# Shaping a minibinder for a hemerythrin-like protein

The target is a hemerythrin-like domain-containing protein from Actinomycetes. Its site is a mostly helical surface with a small hydrophobic patch among charged residues.

Target sequence: MTETPIDVVDELTADHRAALELLDEVIFSSDPQHRRDTVNTAIAEVVRHTVAEKVYLHPSMQSHLPDGDEAVQHDIAEHALLEQVMKDLGQVEVRDPEFHRLVEAMRKALREHAEHQEHHRFPHLREHVPAEELARLHAQVTHAKQAAPTRPHRDAPHAEPLHKTVDPGAGMVDRLRERLTARAHDDIDPEAIDQP

Starting binder, 81 residues: MSQKVVDFVAEQIKELGVERTAKIFQLFLKAGRDAKAQAGSPEELEAGKDELIERFMLVSDLPPEKREPVEQVLREILAML

Predicted structure:
Amino acid sequence: MTETPIDVVDELTADHRAALELLDEVIFSSDPQHRRDTVNTAIAEVVRHTVAEKVYLHPSMQSHLPDGDEAVQHDIAEHALLEQVMKDLGQVEVRDPEFHRLVEAMRKALREHAEHQEHHRFPHLREHVPAEELARLHAQVTHAKQAAPTRPHRDAPHAEPLHKTVDPGAGMVDRLRERLTARAHDDIDPEAIDQP
Amino acid sequence: MSQKVVDFVAEQIKELGVERTAKIFQLFLKAGRDAKAQAGSPEELEAGKDELIERFMLVSDLPPEKREPVEQVLREILAML
Repeated sequence: MTETPIDVVDELTADHRAALELLDEVIFSSDPQHRRDTVNTAIAEVVRHTVAEKVYLHPSMQSHLPDGDEAVQHDIAEHALLEQVMKDLGQVEVRDPEFHRLVEAMRKALREHAEHQEHHRFPHLREHVPAEELARLHAQVTHAKQAAPTRPHRDAPHAEPLHKTVDPGAGMVDRLRERLTARAHDDIDPEAIDQP
Repeated sequence: MSQKVVDFVAEQIKELGVERTAKIFQLFLKAGRDAKAQAGSPEELEAGKDELIERFMLVSDLPPEKREPVEQVLREILAML
């Protein structure tokens, strides 16, 4: 019987795999509409992922890791690099040769972020953060993602994918980040989360 | 299917694992069939194959010294389509 992942590290690792697989699909696709929609889906997944880290994971890192402040600053710098490539992708047409180069750049930046987190940050978190807190963070991140799905699925076929809830283009990354951050702050409301 | 292709696939499984190897080859082979169906001339088909080989190199993160031997195997695979 296969055990279900139960902590936030497992969840964030799965995010890396899902986004990287979408970028591989873009790299191999010849269909311009599919390339644009798939890259926008990947961007939405990465923004949702980095917002979840900023809102839920970073405070726990600062509270529990000996190097927590430095660790958070490093993650913020990695997020900024990813965010800039994604904004640049929003400014170019799919048929522009630059589109392919930017997809490659996004893939490289995402893979480097994922490798650093999975081989260094995440084992460090499991060493220092109590298991029950990692499970609680998993529940919070899962709840946030259910309210902001990135893909159509059979259980909610009427739900719009996250990237379609905002105008496309260069401003999409900022609009997604702002929307998701606002939702996350509402979910942290003590009355909504921890009612006696 | 030549022994070189079999050996290459087995090596990729050892390097990347079965799941990732299967996903990369699934994407590569689908793109190869699409390129064959869409090419309007032999020249367009060969250019499409060149592009797909480069995309495989990127996705598989192959080091530069391994690219030429792998290219030969990939061309053999595309020829089977």

Target I27 and F28 form the patch, bordered by acidic E21, D24, E25 and E104 and basic R35, R107 and R111. The binder faces it with helices 2 and 3. Nothing here is measured: structures and binding effects alike are computed. Each round alters the parent sequence, the best design so far, and is compared with it.

## Round 1

Binder R55 and V59 both cover the target patch, Q38 grazes target S30, and E11 has no steady contact. What do E11K, Q38E, R55K and V59A do?

Predicted affinity is lower, so the changes are dropped. K55 lacks arginine's hydrogen bond to the target I27 backbone. A59 keeps a backbone hydrogen bond to target R107 but loses its packing, probably because alanine is too short.

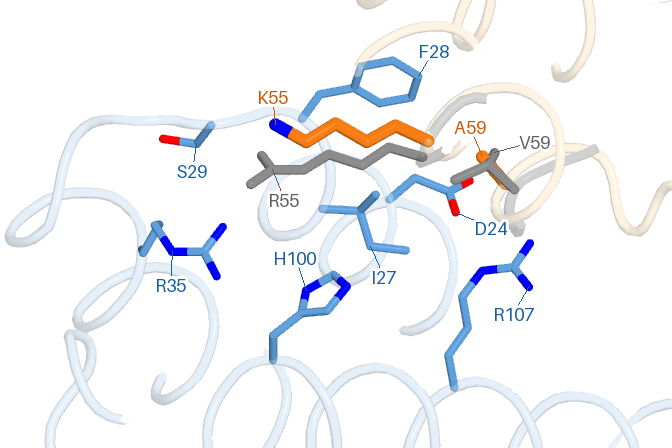
R55K and V59A near target D24, I27, F28 and R107, with old side chains gray, new ones orange and target residues blue. The close-ups each come from a single predicted structure, whose polar contacts are dashed; some don't hold up in repeat predictions, and the text doesn't count them.

## Round 2

Binder R20 forms a salt bridge with target D24, and D61 with target R107 and R111. How do R20N, Q38K, R55T and D61N fare?

Predicted affinity is far lower, and the parent sequence stays. No reliable binding pose emerges, though neutralizing both salt-bridging residues is a plausible cause.

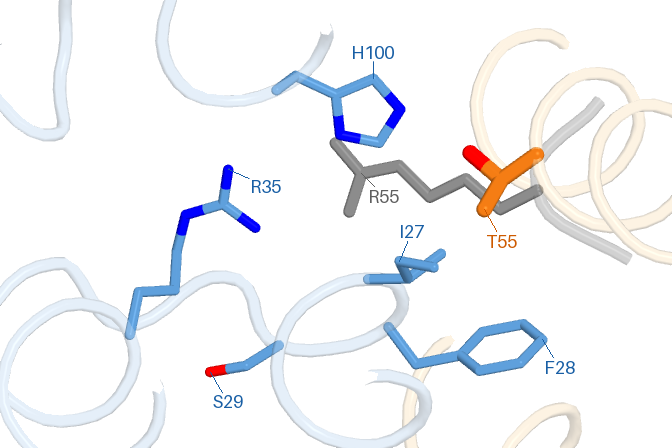
R55T overlaid on the parent's pose, near target I27, F28 and R35.

## Round 3

Binder L58 rests against target I27 and E104, while F8 and E71 lack steady contacts. What follows from F8Y, R55K, L58A and E71R?

The variant has lower predicted affinity and is discarded. A58 only brushes target E104, and K55 retains just its packing against target I27. Binder L52 gains target F28, while V59 trades packing on target D24 for R107. Lost coverage at 55 and 58 likely contributes.

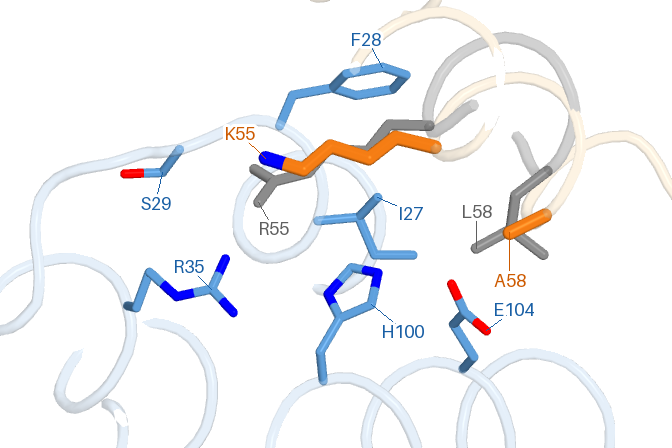
R55K and L58A near target I27, F28 and E104.

## Round 4

Binder L27 lies across target D24, E25 and F28. What happens when it and other contact residues grow, through L27F, R55W, L58R and D61W?

The result is much lower predicted affinity, and nothing is kept. The binder cannot be placed confidently; crowding and removal of the acid at 61 may both matter.

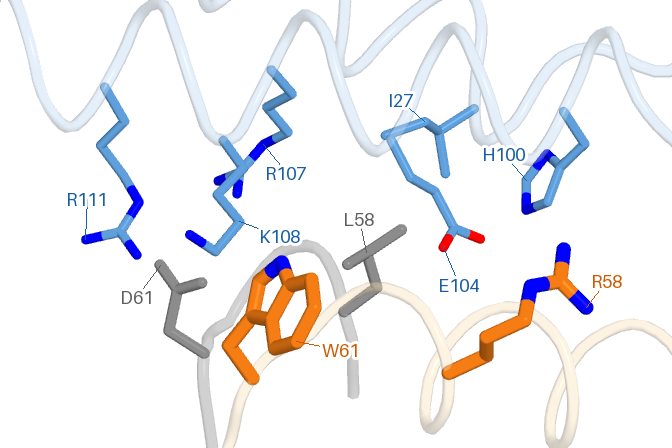
D61W and L58R overlaid on the parent's pose, near target E104, R107 and R111.

## Round 5

Binder L27 and the binder's own F28 both touch target F28. How does the pair L27F and F28K compare?

Predicted affinity is far lower, so the parent sequence stands. The pose is uncertain, but lysine would put a charge where an aromatic ring meets the patch.

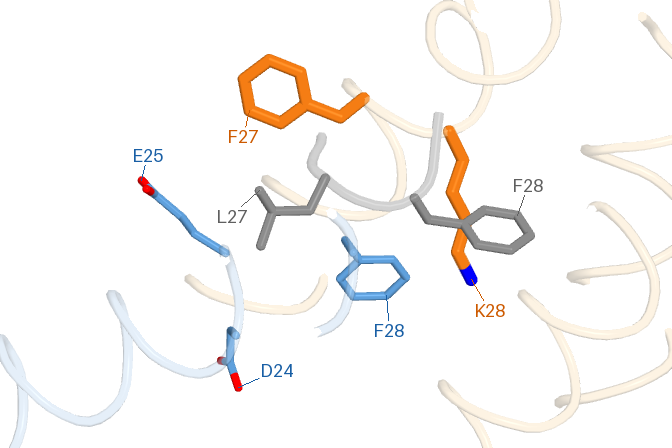
L27F and F28K overlaid on the parent's pose, near target D24, E25 and F28.

## Round 6

Binder L27, F28, L58 and V59 all meet the target patch. What do the nonpolar swaps L27A, F28M, L58I and V59L yield?

They yield much lower predicted affinity and are dropped. No dependable pose is found, suggesting that shape matters as well as hydrophobicity.

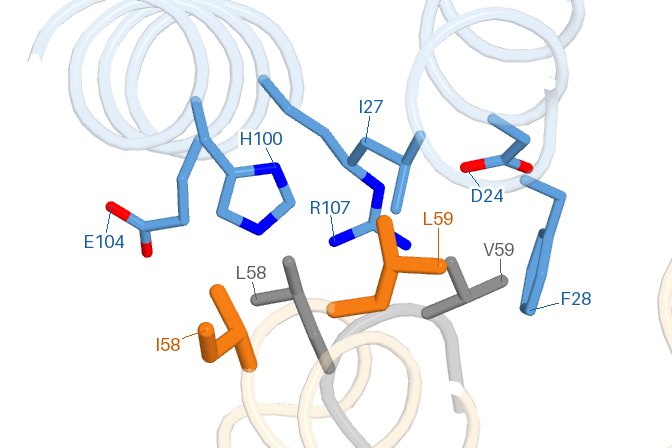
V59L and L58I near target I27, F28 and E104.

## Round 7

Binder G40, in a loop, has no steady contact; R55 covers the patch near the like-charged target R35. What comes of G40E and R55K?

Predicted affinity is higher, and both changes enter the parent sequence. Here K55 keeps the packing and the hydrogen bond to the target I27 backbone, without the close approach to R35. Reduced repulsion might help, but R55K also appears in two earlier losses. E40 may contribute, although it makes no steady contact.

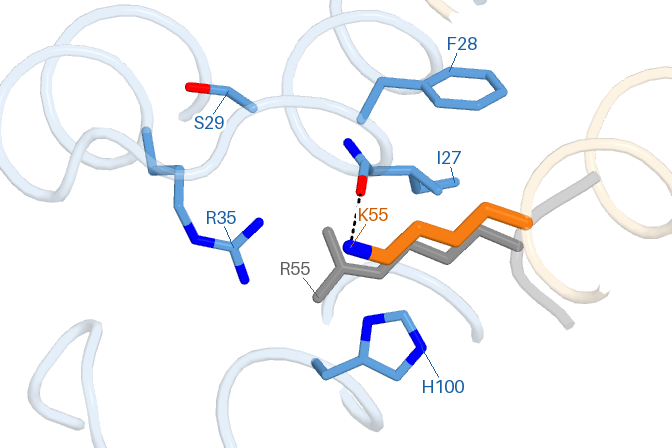
R55K near target I27, F28 and R35.

## Round 8

Binder L58, on helix 3, touches target I27 and E104; E71, on helix 4, has no steady partner. What is the effect of L58F and E71R?

The pair gives higher predicted affinity and is carried forward. F58 keeps leucine's contacts and also reaches target R107, while R71 gains none. The broader ring probably covers more surface, though neither change is tested alone.

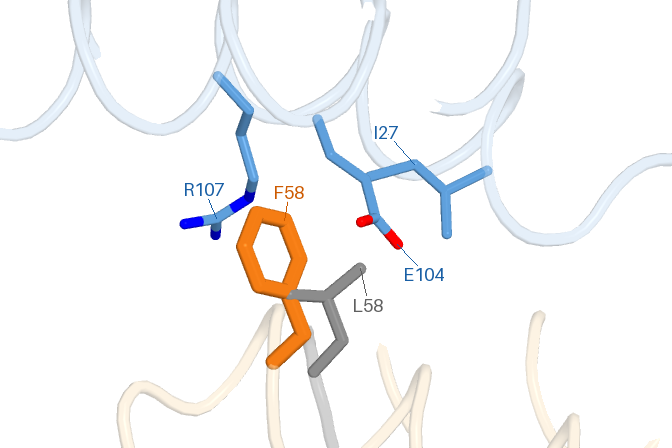
L58F near target I27, E104 and R107.

## Round 9

Binder R20 and D61 hold salt bridges, F58 spans target I27, E104 and R107, and F56 now only grazes target F28. How do R20I, F56W, F58K and D61L perform?

Far lower predicted affinity rules them out. With no trustworthy pose, the lost charge pairs and the missing ring at 58 are only suspects.

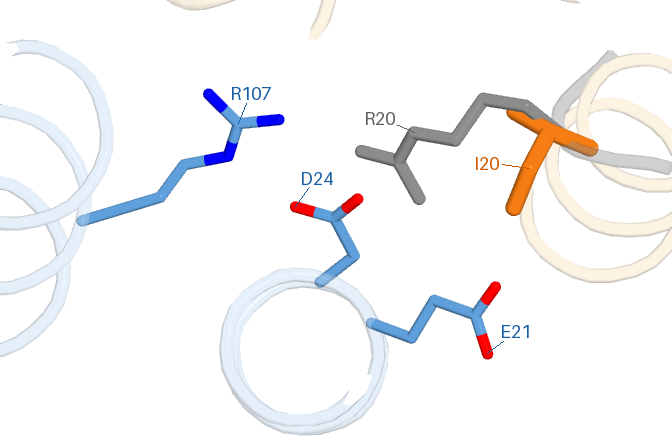
R20I overlaid on the parent's pose, near target E21, D24 and R107.

## Round 10

Binder Q38 skims target S30, and L52 and F56 skim target F28. What results from Q38Y, L52A, F56D and F58R?

Predicted affinity is much lower, leaving the parent sequence in place. The binding mode is unresolved; charges at 56 and 58 may be costly to bury against the patch.

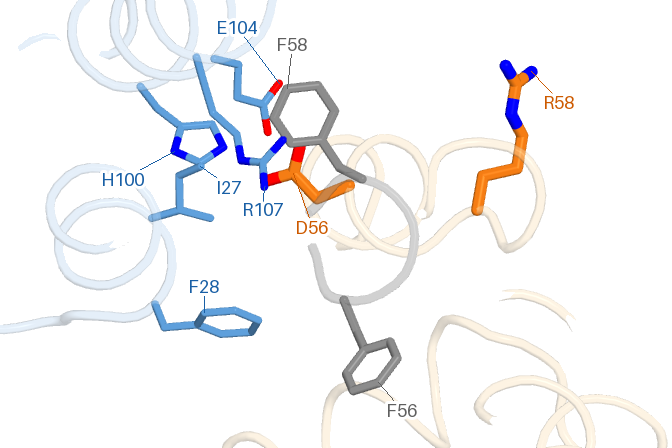
F58R and F56D overlaid on the parent's pose, near target I27, F28 and R107.

## Round 11

Binder K55 hydrogen-bonds to the target I27 backbone, and D61 pairs with target R107 and R111. Where do L27F, L52I, K55L and D61S lead?

They lead to far lower predicted affinity and are set aside. No convincing pose appears. Leucine's side chain cannot donate that hydrogen bond, nor serine form salt bridges, which could explain the loss.

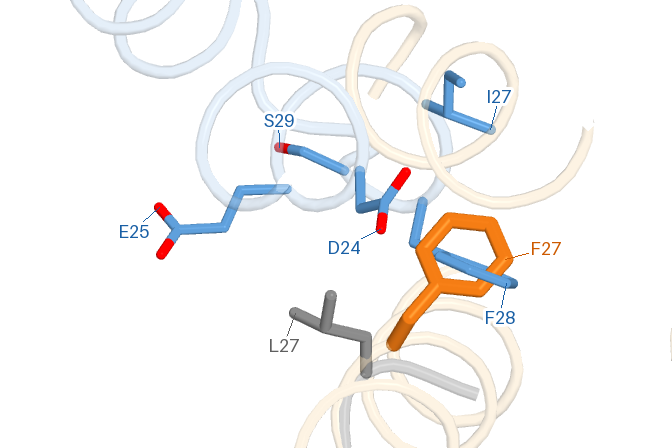
L27F overlaid on the parent's pose, near target D24, E25 and F28.

## Round 12

Binder L27, K55 and F58 contact the patch, whereas D34 has no steady partner. What about L27Y, D34Y, K55V and F58R?

With predicted affinity far lower, none is retained. The pose is unreliable, but tyrosine may crowd the target helix, and valine lacks lysine's reach and polar tip.

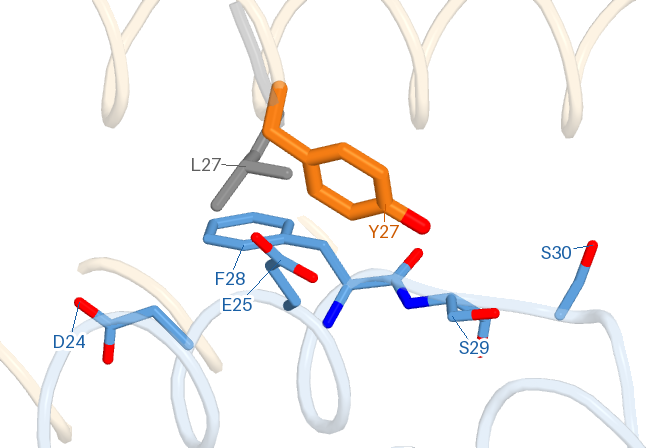
L27Y overlaid on the parent's pose, near target D24, E25 and F28.

## Round 13

Binder F58, late in helix 3, and D61, in the following loop, both meet target R107. How do F58P and D61E affect binding?

Predicted affinity is much lower, and both are dropped. The binder has no well-defined placement. Proline removes the ring and probably distorts the helix, though glutamate's extra length could also hurt.

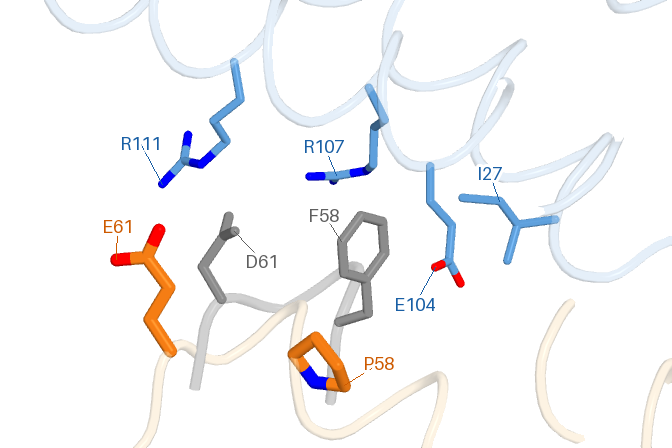
F58P and D61E overlaid on the parent's pose, near target I27, R107 and R111.

## Round 14

Binder K23 currently forms a salt bridge with target E25, and K55 bonds to the target I27 backbone. What do K23M and K55H bring?

They bring far lower predicted affinity, so the parent sequence remains. The pose is doubtful; methionine forfeits the charge pair, and histidine may not reach the backbone.

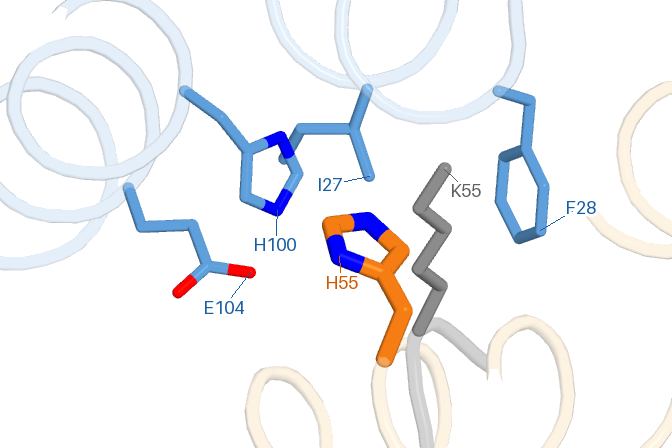
K55H overlaid on the parent's pose, near target I27, F28 and H100.

## Round 15

Binder R20 pairs with target D24 but lies near target R107. K55 covers the patch, while G48 and S60 lack steady contacts. How do R20K, G48A, K55R and S60I turn out?

Predicted affinity is higher, and all four are kept. R55 retains the backbone hydrogen bond and adds packing against target H100, despite nearing R35 again. Binder F56 settles against target F28. K20 loses the salt bridge and remains near target R107. A48 and I60 make no steady contact but might stabilize helix 3. No single change can take the credit.

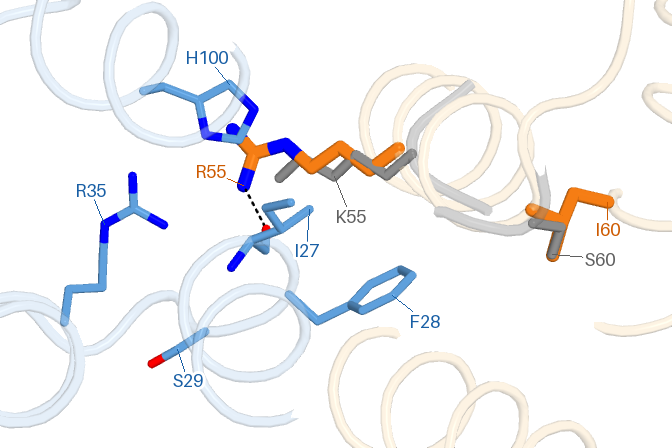
K55R and S60I, shown with target I27, F28, R35 and H100.

## Round 16

Binder L27 still lies over target D24, E25 and F28, and binder F28 against target F28. What do L27A and F28L produce?

The variant has much lower predicted affinity and is not kept. No reliable pose is found; the smaller side chains probably leave target F28 poorly covered.

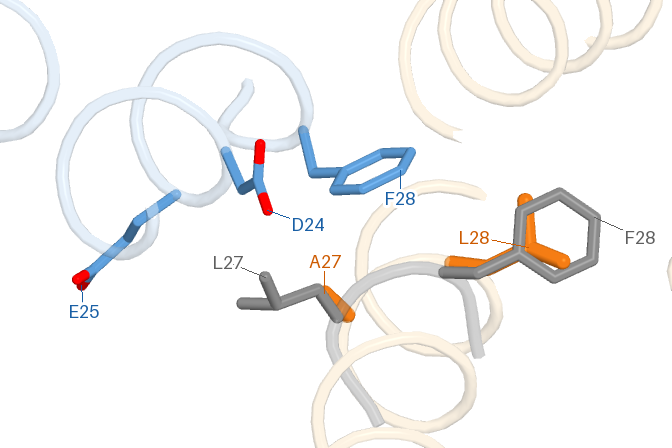
L27A and F28L near target D24, E25 and F28.

## What this target wants from a binder

The best design comes from round 15, with far higher predicted affinity than the start and a confidently modelled interface. It carries R20K, G40E, G48A, L58F, S60I and E71R.

Final sequence: MSQKVVDFVAEQIKELGVEKTAKIFQLFLKAGRDAKAQAESPEELEAAKDELIERFMFVIDLPPEKREPVRQVLREILAML

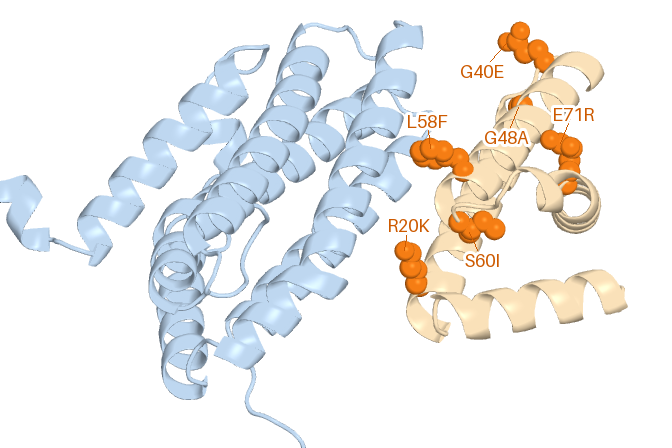
The final complex, with the target pale blue, the binder pale orange and side chains that differ from the start as orange spheres.

The predictions favor a fitted hydrophobic cover for target I27 and F28, built from binder L27, F28, A31, F56, F58 and V59. At binder position 55 they favor a long hydrogen-bond donor, arginine or lysine, that reaches the target I27 backbone. At the rim they favor complementary charges: in the final model, binder K23 pairs with target E21 and binder D61 with target R111. The salt bridge from binder position 20 appears dispensable.

The predictions argue against shrinking binder 58 or 59 to alanine, resizing L27, placing charges at 28, 56 or 58, putting proline in helix 3, and replacing D61. Because every round combines changes, these preferences are inferred from patterns across the variants.